Designing an antibody Fv against bacterial thioredoxin

This site on bacterial thioredoxin mixes exposed hydrophobic side chains with polar backbone groups and an arginine, spread over helix and loop. A binder has to cover the greasy parts without leaving polar groups buried and unpaired. Both the structures and the binding changes described here come from computation, and none has been measured in the lab.

Target sequence: MEKISLADLDQKLLSSTFVILDFSSPGCAPCQKIAQGLPALLAELHPAAITAYEVDITREALIASRFFVLGVPTLILFKEGLEIGRFNSLPKTDTIKRLLS

Starting Fv: VH: QVQLQESGPGLVKPSETLSLTCTVSGGSISGSVWSWIRQPPGKGLEWIGYINYLGRTKYNPSLKSRVTISVDTSKKQFSLKLSSVTAADTAVYYCARVDSLLFSPGLDIWGQGTMVTVSS VL: QSALTQPASVSGSPGQSITISCTGTSSDVGDYNYVSWYQQHPGKAPKFMIYDDSKRASGVSNRFSGSKSGNTASLTISGLQAEDEADYYCSSDTSTTPFAFGGGTKLTVL

Predicted starting complex, target first:
Amino acid sequence: MEKISLADLDQKLLSSTFVILDFSSPGCAPCQKIAQGLPALLAELHPAAITAYEVDITREALIASRFFVLGVPTLILFKEGLEIGRFNSLPKTDTIKRLLS
Amino acid sequence: QVQLQESGPGLVKPSETLSLTCTVSGGSISGSVWSWIRQPPGKGLEWIGYINYLGRTKYNPSLKSRVTISVDTSKKQFSLKLSSVTAADTAVYYCARVDSLLFSPGLDIWGQGTMVTVSS
Amino acid sequence: QSALTQPASVSGSPGQSITISCTGTSSDVGDYNYVSWYQQHPGKAPKFMIYDDSKRASGVSNRFSGSKSGNTASLTISGLQAEDEADYYCSSDTSTTPFAFGGGTKLTVL
Repeated sequence: MEKISLADLDQKLLSSTFVILDFSSPGCAPCQKIAQGLPALLAELHPAAITAYEVDITREALIASRFFVLGVPTLILFKEGLEIGRFNSLPKTDTIKRLLS
Repeated sequence: QVQLQESGPGLVKPSETLSLTCTVSGGSISGSVWSWIRQPPGKGLEWIGYINYLGRTKYNPSLKSRVTISVDTSKKQFSLKLSSVTAADTAVYYCARVDSLLFSPGLDIWGQGTMVTVSS
Repeated sequence: QSALTQPASVSGSPGQSITISCTGTSSDVGDYNYVSWYQQHPGKAPKFMIYDDSKRASGVSNRFSGSKSGNTASLTISGLQAEDEADYYCSSDTSTTPFAFGGGTKLTVL
């Protein structure tokens, strides 16, 4: 999963209609489980084009602060650069489908 | 070491605006989230709101209509304004830092607090 | 009322262990919604004690431990000392507010 920096943030949030930011830190076991499960979740959503990026909060504190990410794991779903959902665990496919509609 | 210090008037008249400043020393204000909390005498803690380095805010829904938090990163300060105060707003007011490296939010550094009394 | 429920008071004798509970819904105190604990002595600011349910903040004695079972987080103080007499608050993010404190528990050391 591509990692993103503050310099790229605004461009990447508009890189597709839907974007997921996966906020994580090194050594976070729950974060690793989300990263392992996220590709399968995205495949289940597959008429929707969703691009996912990883944000390492130990390197990108300004990105974390911008979105009020106060803990990891955190997944944020954006539509056209605007936050439409936020999760502290890997959501079920139906939950995401309802937000995409 | 990061340290926080509240400042502002200790006495405010009813219907006026309570105004406090938190000064951050020993570190940067950027990259963190900053919070205001209050505690009426003999009562529990109540979260007021928080602000990031871009000036974006989130507020306790119970106070949202009367509260404004702002930040001045060059002065290493963030502030609280609470409008239309009543005796119910009498409390110790704290500023605090939110530690973003946790799995859930935690207020890891607190100011010493300042008592604000609302009285005519 | 707070979304996080704590007993109003607990007491114990020096040398004993006591536990303070913090109960909420599964969305407020559940598998992925972690709890922090604060200690507050009279007239002082709260002190950050426990985070992520069970991790001790820097400089906190190993007599303090946190745990969680179901929708209840617990702060346990072993080897109780007179200086442990204080108010204790839990906190988490909840469905209704980004920070919620429990109502607080007064610990008395008899």

Binder residues are marked HC (heavy chain) or LC (light chain), and unmarked residues belong to the target. Numbering is sequential along each chain. At the start, HC CDR1 and CDR2 meet the helical residues Leu62, Ser65 and Arg66 and the adjoining Phe68. HC CDR3 reaches Cys28, Ile57, Leu70 and Val72, while LC CDR1 meets Asn88 and Ser89. Each candidate is compared with the parent sequence, meaning the best design up to that point.

The first candidate is HC S104L, in CDR3, where the serine only grazes Leu70 and Gly71. If the binder takes on this substitution, its predicted engagement with the target will likely be preserved. The leucine remains at the margin, now also brushing Val72, while HC Leu101 loses Ile57 and HC Leu102 and HC Phe103 lose their contacts with Val72. The extra bulk seems to shift the loop without finding a surface to fill. The parent sequence is unchanged.

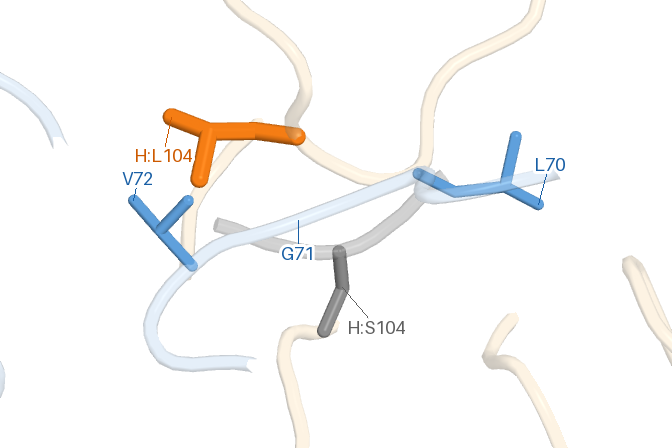
HC S104L near Leu70, Gly71 and Val72, with the old binder overlaid on the new pose; in close-ups the old side chain is gray, the new one orange and target residues blue. In every panel, a dashed line is a polar contact in that particular model; the text follows the consensus of the predictions, so the two can differ.

The next candidate combines HC Y50M, F103V and S104F. HC Tyr50 in CDR2 rests on Phe68 and Leu70, HC Phe103 lies against Cys28 and Val72, and HC Ser104 is marginal. This variant is predicted to be affinity-preserving and is not adopted. HC Met50 covers the same residues as the tyrosine, HC Val103 trades side-chain packing for a backbone hydrogen bond with Val72, and HC Phe104 makes only glancing contact. HC Val33 and HC Val98 come off Leu70, and HC Leu101 off Ile57. Gains and losses may cancel.

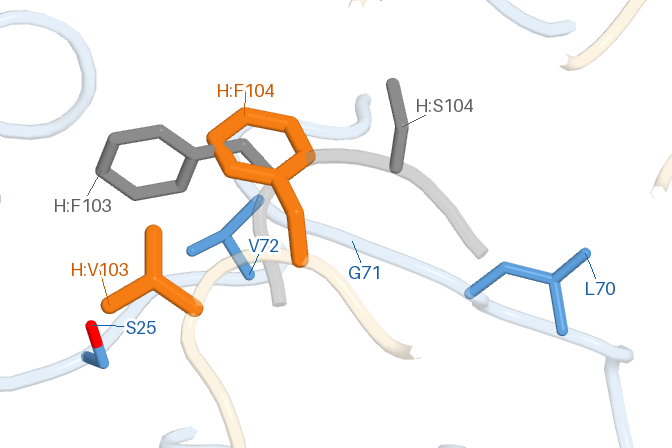
HC F103V and S104F near Ser25, Leu70, Gly71 and Val72, with the old binder overlaid on the new pose.

HC N52E changes a CDR2 asparagine that hydrogen-bonds to the backbone of Ser65 and Arg66 and sits against Ser65 and Phe68. Versus the parent sequence, the variant is predicted to be the weaker binder, and it is dropped. It has no reliable pose, so new contacts cannot be read. Asparagine can donate hydrogen bonds to backbone carbonyls, whereas the longer, charged glutamate cannot, which plausibly outweighs any attraction to Arg66.

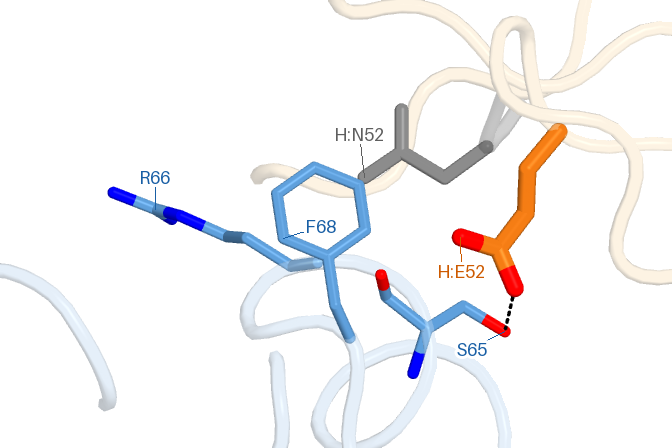
HC N52E beside Ser65, Arg66 and Phe68.

HC Y53E, R56T and F103L come together. HC Tyr53 bonds to the Leu62 backbone and covers Leu62 and Ser65. HC Arg56 bonds to the Arg66 backbone and leans on Phe68, despite the positive charge of Arg66 nearby. HC Phe103 contacts Cys28 and Val72. The prediction for the set: a worse binder, which is not kept. Its placement is uncertain. Losing the CDR2 hydrogen bonds and aromatic surface may cost more than relieving charge repulsion returns, though the substitutions cannot be judged separately.

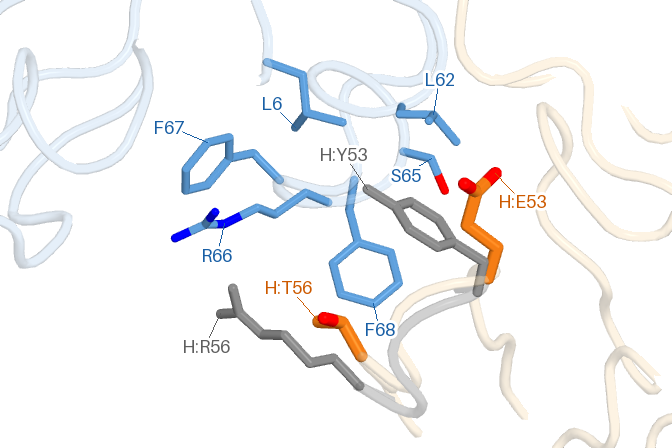
HC Y53E and R56T overlaid on the earlier pose, near Leu62, Ser65, Arg66 and Phe68.

HC V33T alters a CDR1 valine nestled against Ser65, Phe68 and Leu70. Per the model, it probably impairs recognition of the target, so the valine stays. No dependable pose emerges. Threonine has nearly the shape of valine with a hydroxyl in place of a methyl, so the likely problem is polarity in a hydrophobic spot.

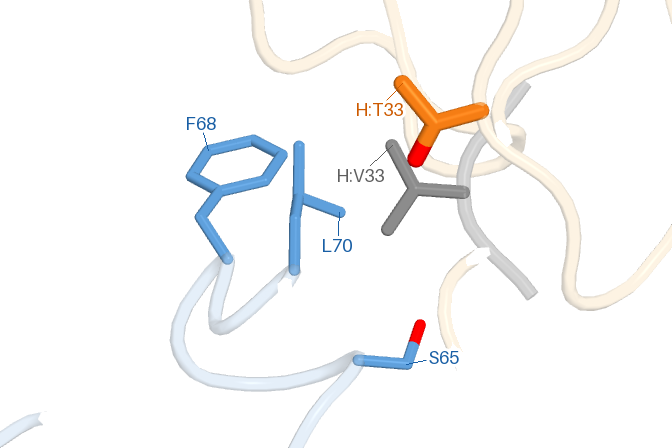
HC V33T beside Ser65, Phe68 and Leu70.

HC V33Q replaces the same valine, with the same contacts, by glutamine. With this substitution, engagement is expected to be impaired, and the parent sequence stands. The complex again cannot be placed with confidence. Glutamine is longer as well as polar, and together with threonine it suggests that this position prefers a compact, nonpolar side chain.

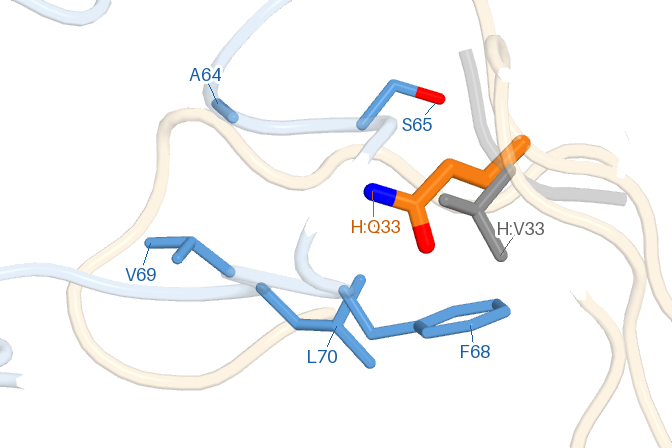
HC V33Q overlaid on the earlier pose, near Ser65, Phe68, Val69 and Leu70.

LC Y32H lies in CDR1, where the tyrosine rests on Asn88 and Ser89 and its backbone hydrogen-bonds to Asn88. The variant is predicted to be affinity-enhancing and becomes the parent sequence. Histidine keeps the backbone bond but gives up the packing. A smaller polar ring may suit this polar edge, although the contacts alone do not explain the gain.

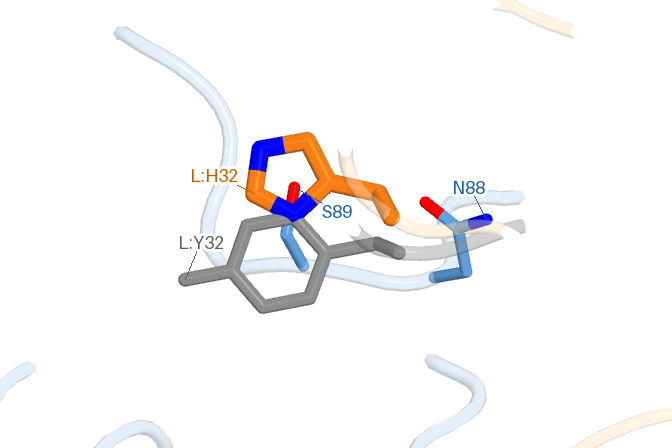
LC Y32H beside Asn88 and Ser89.

HC S104G removes the side chain that skims Leu70 and Gly71. Against the parent sequence, this variant is probably the stronger binder in the model, and it is carried forward. Glycine is just as peripheral, HC Leu101 leaves Ile57, and LC His32 loses its bond to Asn88. Since no contact is gained and leucine here brings no benefit, the advantage may lie in backbone conformations that glycine opens to CDR3.

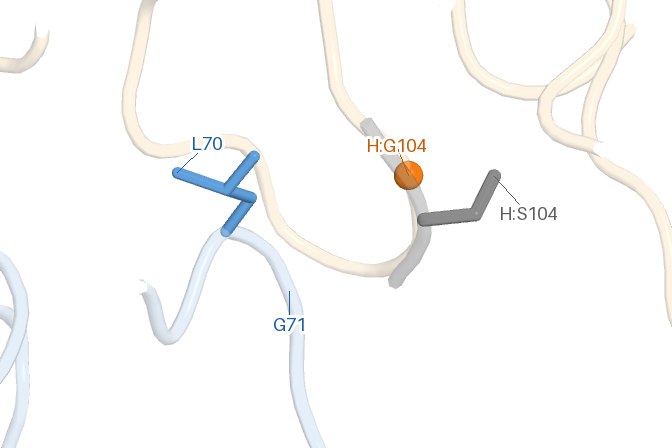
HC S104G beside Leu70 and Gly71.

HC S100I replaces another CDR3 serine, this one in faint contact with Val69 and Leu70. The computed result: essentially no change in binding, so the parent sequence is retained. The isoleucine settles against Ala61 and Ser65 and LC His32 packs against Asn88, but HC Pro105 comes away from Leu70. The new contacts apparently just offset the lost one.

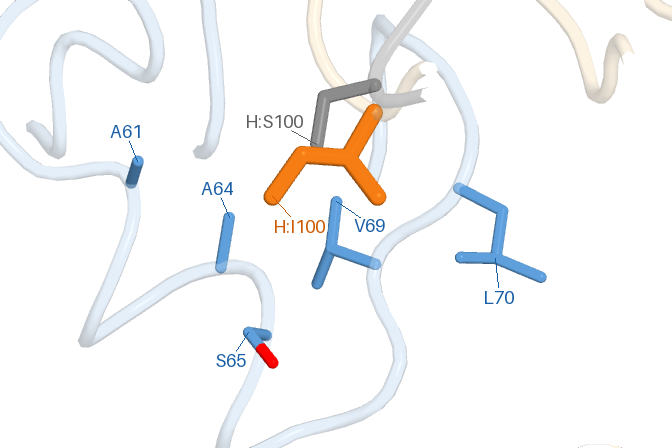
HC S100I among Ala61, Ala64, Ser65, Val69 and Leu70.

Another candidate carries HC N52M, L102I and P105L. HC Asn52 bonds to the Ser65 and Arg66 backbone, HC Leu102 brushes Gly71 and Val72, and HC Pro105 sits on Leu70. Per the model, the combination probably impairs recognition severely, and it is discarded without a reliable pose. Methionine, like glutamate, cannot reproduce the asparagine's hydrogen bonds. That is a plausible cause, but the CDR3 substitutions may contribute too.

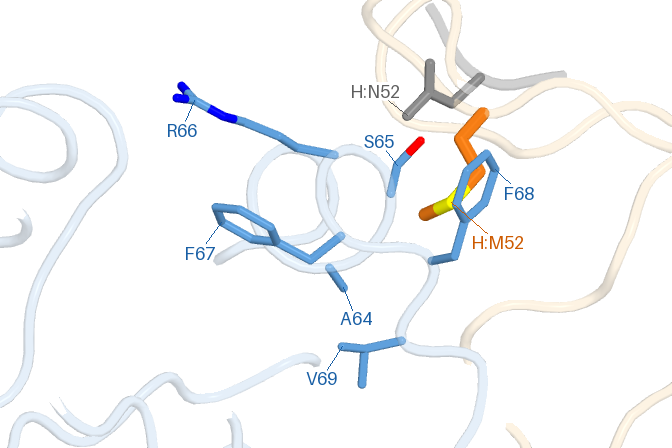
HC N52M overlaid on the earlier pose, near Ser65, Arg66, Phe67 and Phe68.

HC S100I, L102G and P105A all fall in CDR3. HC Ser100 and HC Leu102 only skirt the stretch from Val69 to Val72, while HC Pro105 contacts Leu70. If the binder takes on this set, its predicted engagement will likely be greatly enhanced, and it becomes the parent sequence. HC Ile100 now packs against Ile57 and Leu70, and HC Gly102 lies lightly by Ser25 and Ile57. HC Ala105 keeps the Leu70 contact and adds a backbone-to-backbone hydrogen bond with it. HC Phe103 gains Ser25 and Gly27 and LC His32 meets Asn88, while HC Val33 and HC Val98 release Leu70.

Alanine has the backbone NH that proline lacks, and glycine may let the loop reseat. Because HC S100I alone is neutral, the gain appears to need one or both of its partners, but the credit cannot be divided further.

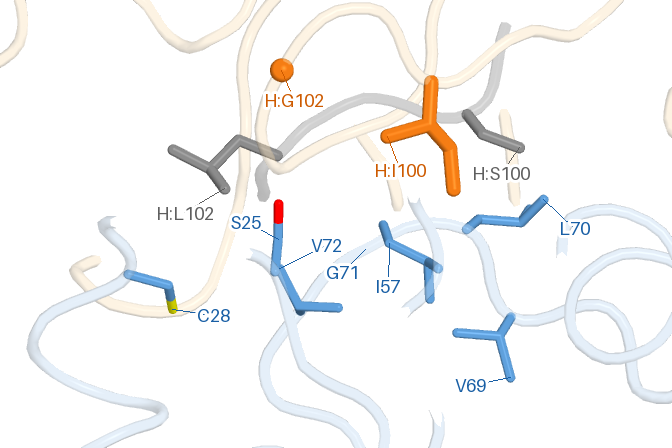
HC S100I and L102G near Ser25, Cys28, Ile57, Leu70 and Val72.

HC G102Y and A105E are next, together with LC H32M. HC Gly102 is close to Ser25 and Ile57, HC Ala105 packs and bonds with Leu70, and LC His32 rests on Asn88. This variant is predicted to be strongly affinity-lowering and is set aside. HC Tyr102 merely grazes Leu70 through Val72, HC Glu105 touches Leu70 without the hydrogen bond, and LC Met32 hardly reaches Asn88 and Ser89. HC Val33 regains Leu70, but HC Ile100 loses Ile57, and HC Phe103 loses Gly27 and its backbone bond with Val72. Added bulk and a charge beside Leu70 may undo the loop's fit, with the LC substitution's share unknown.

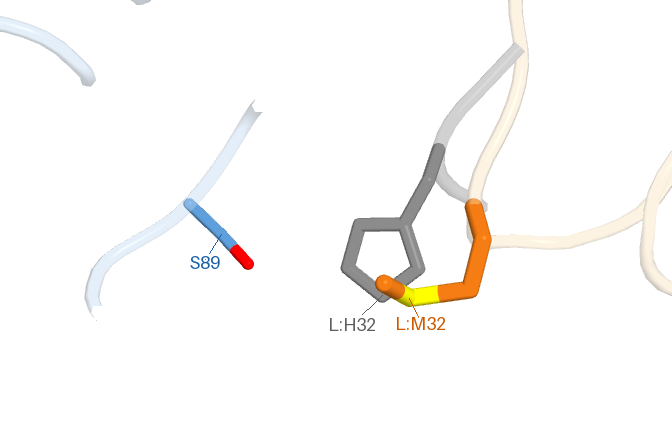
LC H32M near Ser89, with the old binder overlaid on the new pose.

HC G31D, Y53Q and V98Q span the HC loops. HC Gly31 lies just off Ala61, Leu62 and Ser65, HC Tyr53 covers Leu62 and Ser65 and bonds to the Leu62 backbone, and HC Val98 borders Leu70. Versus the parent sequence, the variant is predicted to be by far the weaker binder, and it is not taken up. No trustworthy pose results. Each substitution brings a polar group toward hydrophobic surface, and any of them could be responsible.

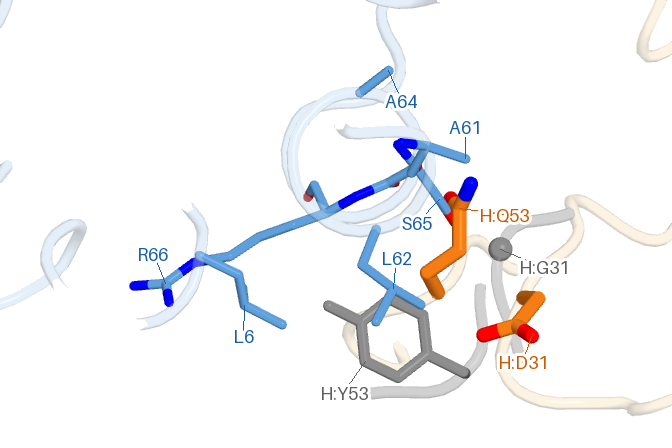
HC Y53Q and G31D overlaid on the earlier pose, near Ala61, Leu62, Ser65 and Arg66.

HC Y53R, L54Q and I100P replace the tyrosine on Leu62 and Ser65, a CDR2 leucine lying along Arg66, and the isoleucine on Ile57 and Leu70. The modelled outcome: a much worse binder, leaving the parent sequence in place. The pose is unresolved. Arginine would add positive charge near Arg66, glutamine gives up nonpolar surface, and proline restricts CDR3. Every candidate that replaces HC Tyr53 fares poorly, but always alongside other substitutions.

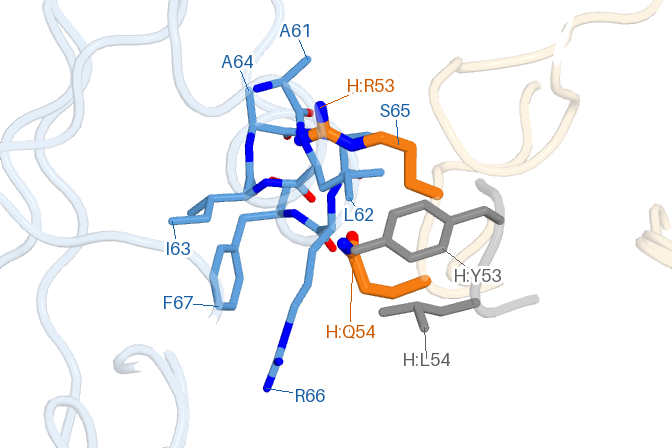
HC Y53R and L54Q overlaid on the earlier pose, near Leu62, Ser65, Arg66 and Phe67.

HC L54H changes only the leucine that lies along Arg66. Per the model, it probably impairs recognition, and the leucine is kept. Histidine still packs against Arg66, so the contacts do not account for the loss. Leucine may simply match the aliphatic stem of the arginine better than a polar ring does.

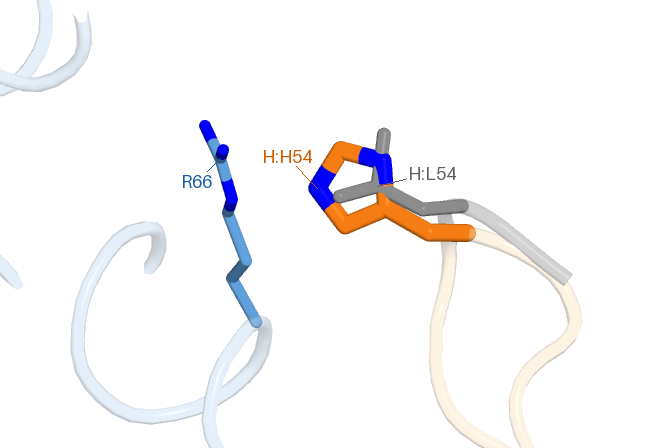
HC L54H beside Arg66.

The best design carries LC Y32H with HC S100I, L102G, S104G and P105A. Its modelled interface is confident, and it is predicted to bind far better than the starting Fv.

Final Fv: VH: QVQLQESGPGLVKPSETLSLTCTVSGGSISGSVWSWIRQPPGKGLEWIGYINYLGRTKYNPSLKSRVTISVDTSKKQFSLKLSSVTAADTAVYYCARVDILGFGAGLDIWGQGTMVTVSS VL: QSALTQPASVSGSPGQSITISCTGTSSDVGDHNYVSWYQQHPGKAPKFMIYDDSKRASGVSNRFSGSKSGNTASLTISGLQAEDEADYYCSSDTSTTPFAFGGGTKLTVL

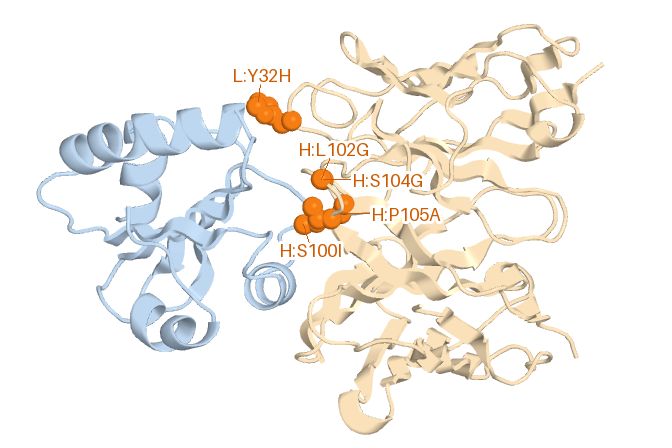
The final complex, with the target pale blue, the binder pale orange and side chains that differ from the start as orange spheres.

Around the target helix, the predictions favor keeping the starting chemistry: a compact nonpolar HC Val33 by Phe68, HC Asn52 bonding to the Ser65 and Arg66 backbone, and an aliphatic HC Leu54 along Arg66. HC Tyr53 and HC Arg56 also bond to the target backbone, though their individual importance is less certain. Leu70 is the hydrophobic hub, covered by HC Tyr50, HC Ile100, HC Ala105 and LC Phe99.

In HC CDR3, the predictions favor glycine at 104 and the combination of HC Ile100, HC Gly102 and HC Ala105. In that loop, the backbone pairs with Leu70 and Val72, and HC Phe103 spreads over Ser25, Gly27, Cys28 and Val72. On the polar edge, LC His32 is preferred to tyrosine beside Asn88, and LC Tyr34 bonds to the Val72 backbone. The predictions argue against polar side chains at HC 33 and 54, against losing the hydrogen-bond donor at HC 52 and, more tentatively, against bulk or charge at HC 102 and 105.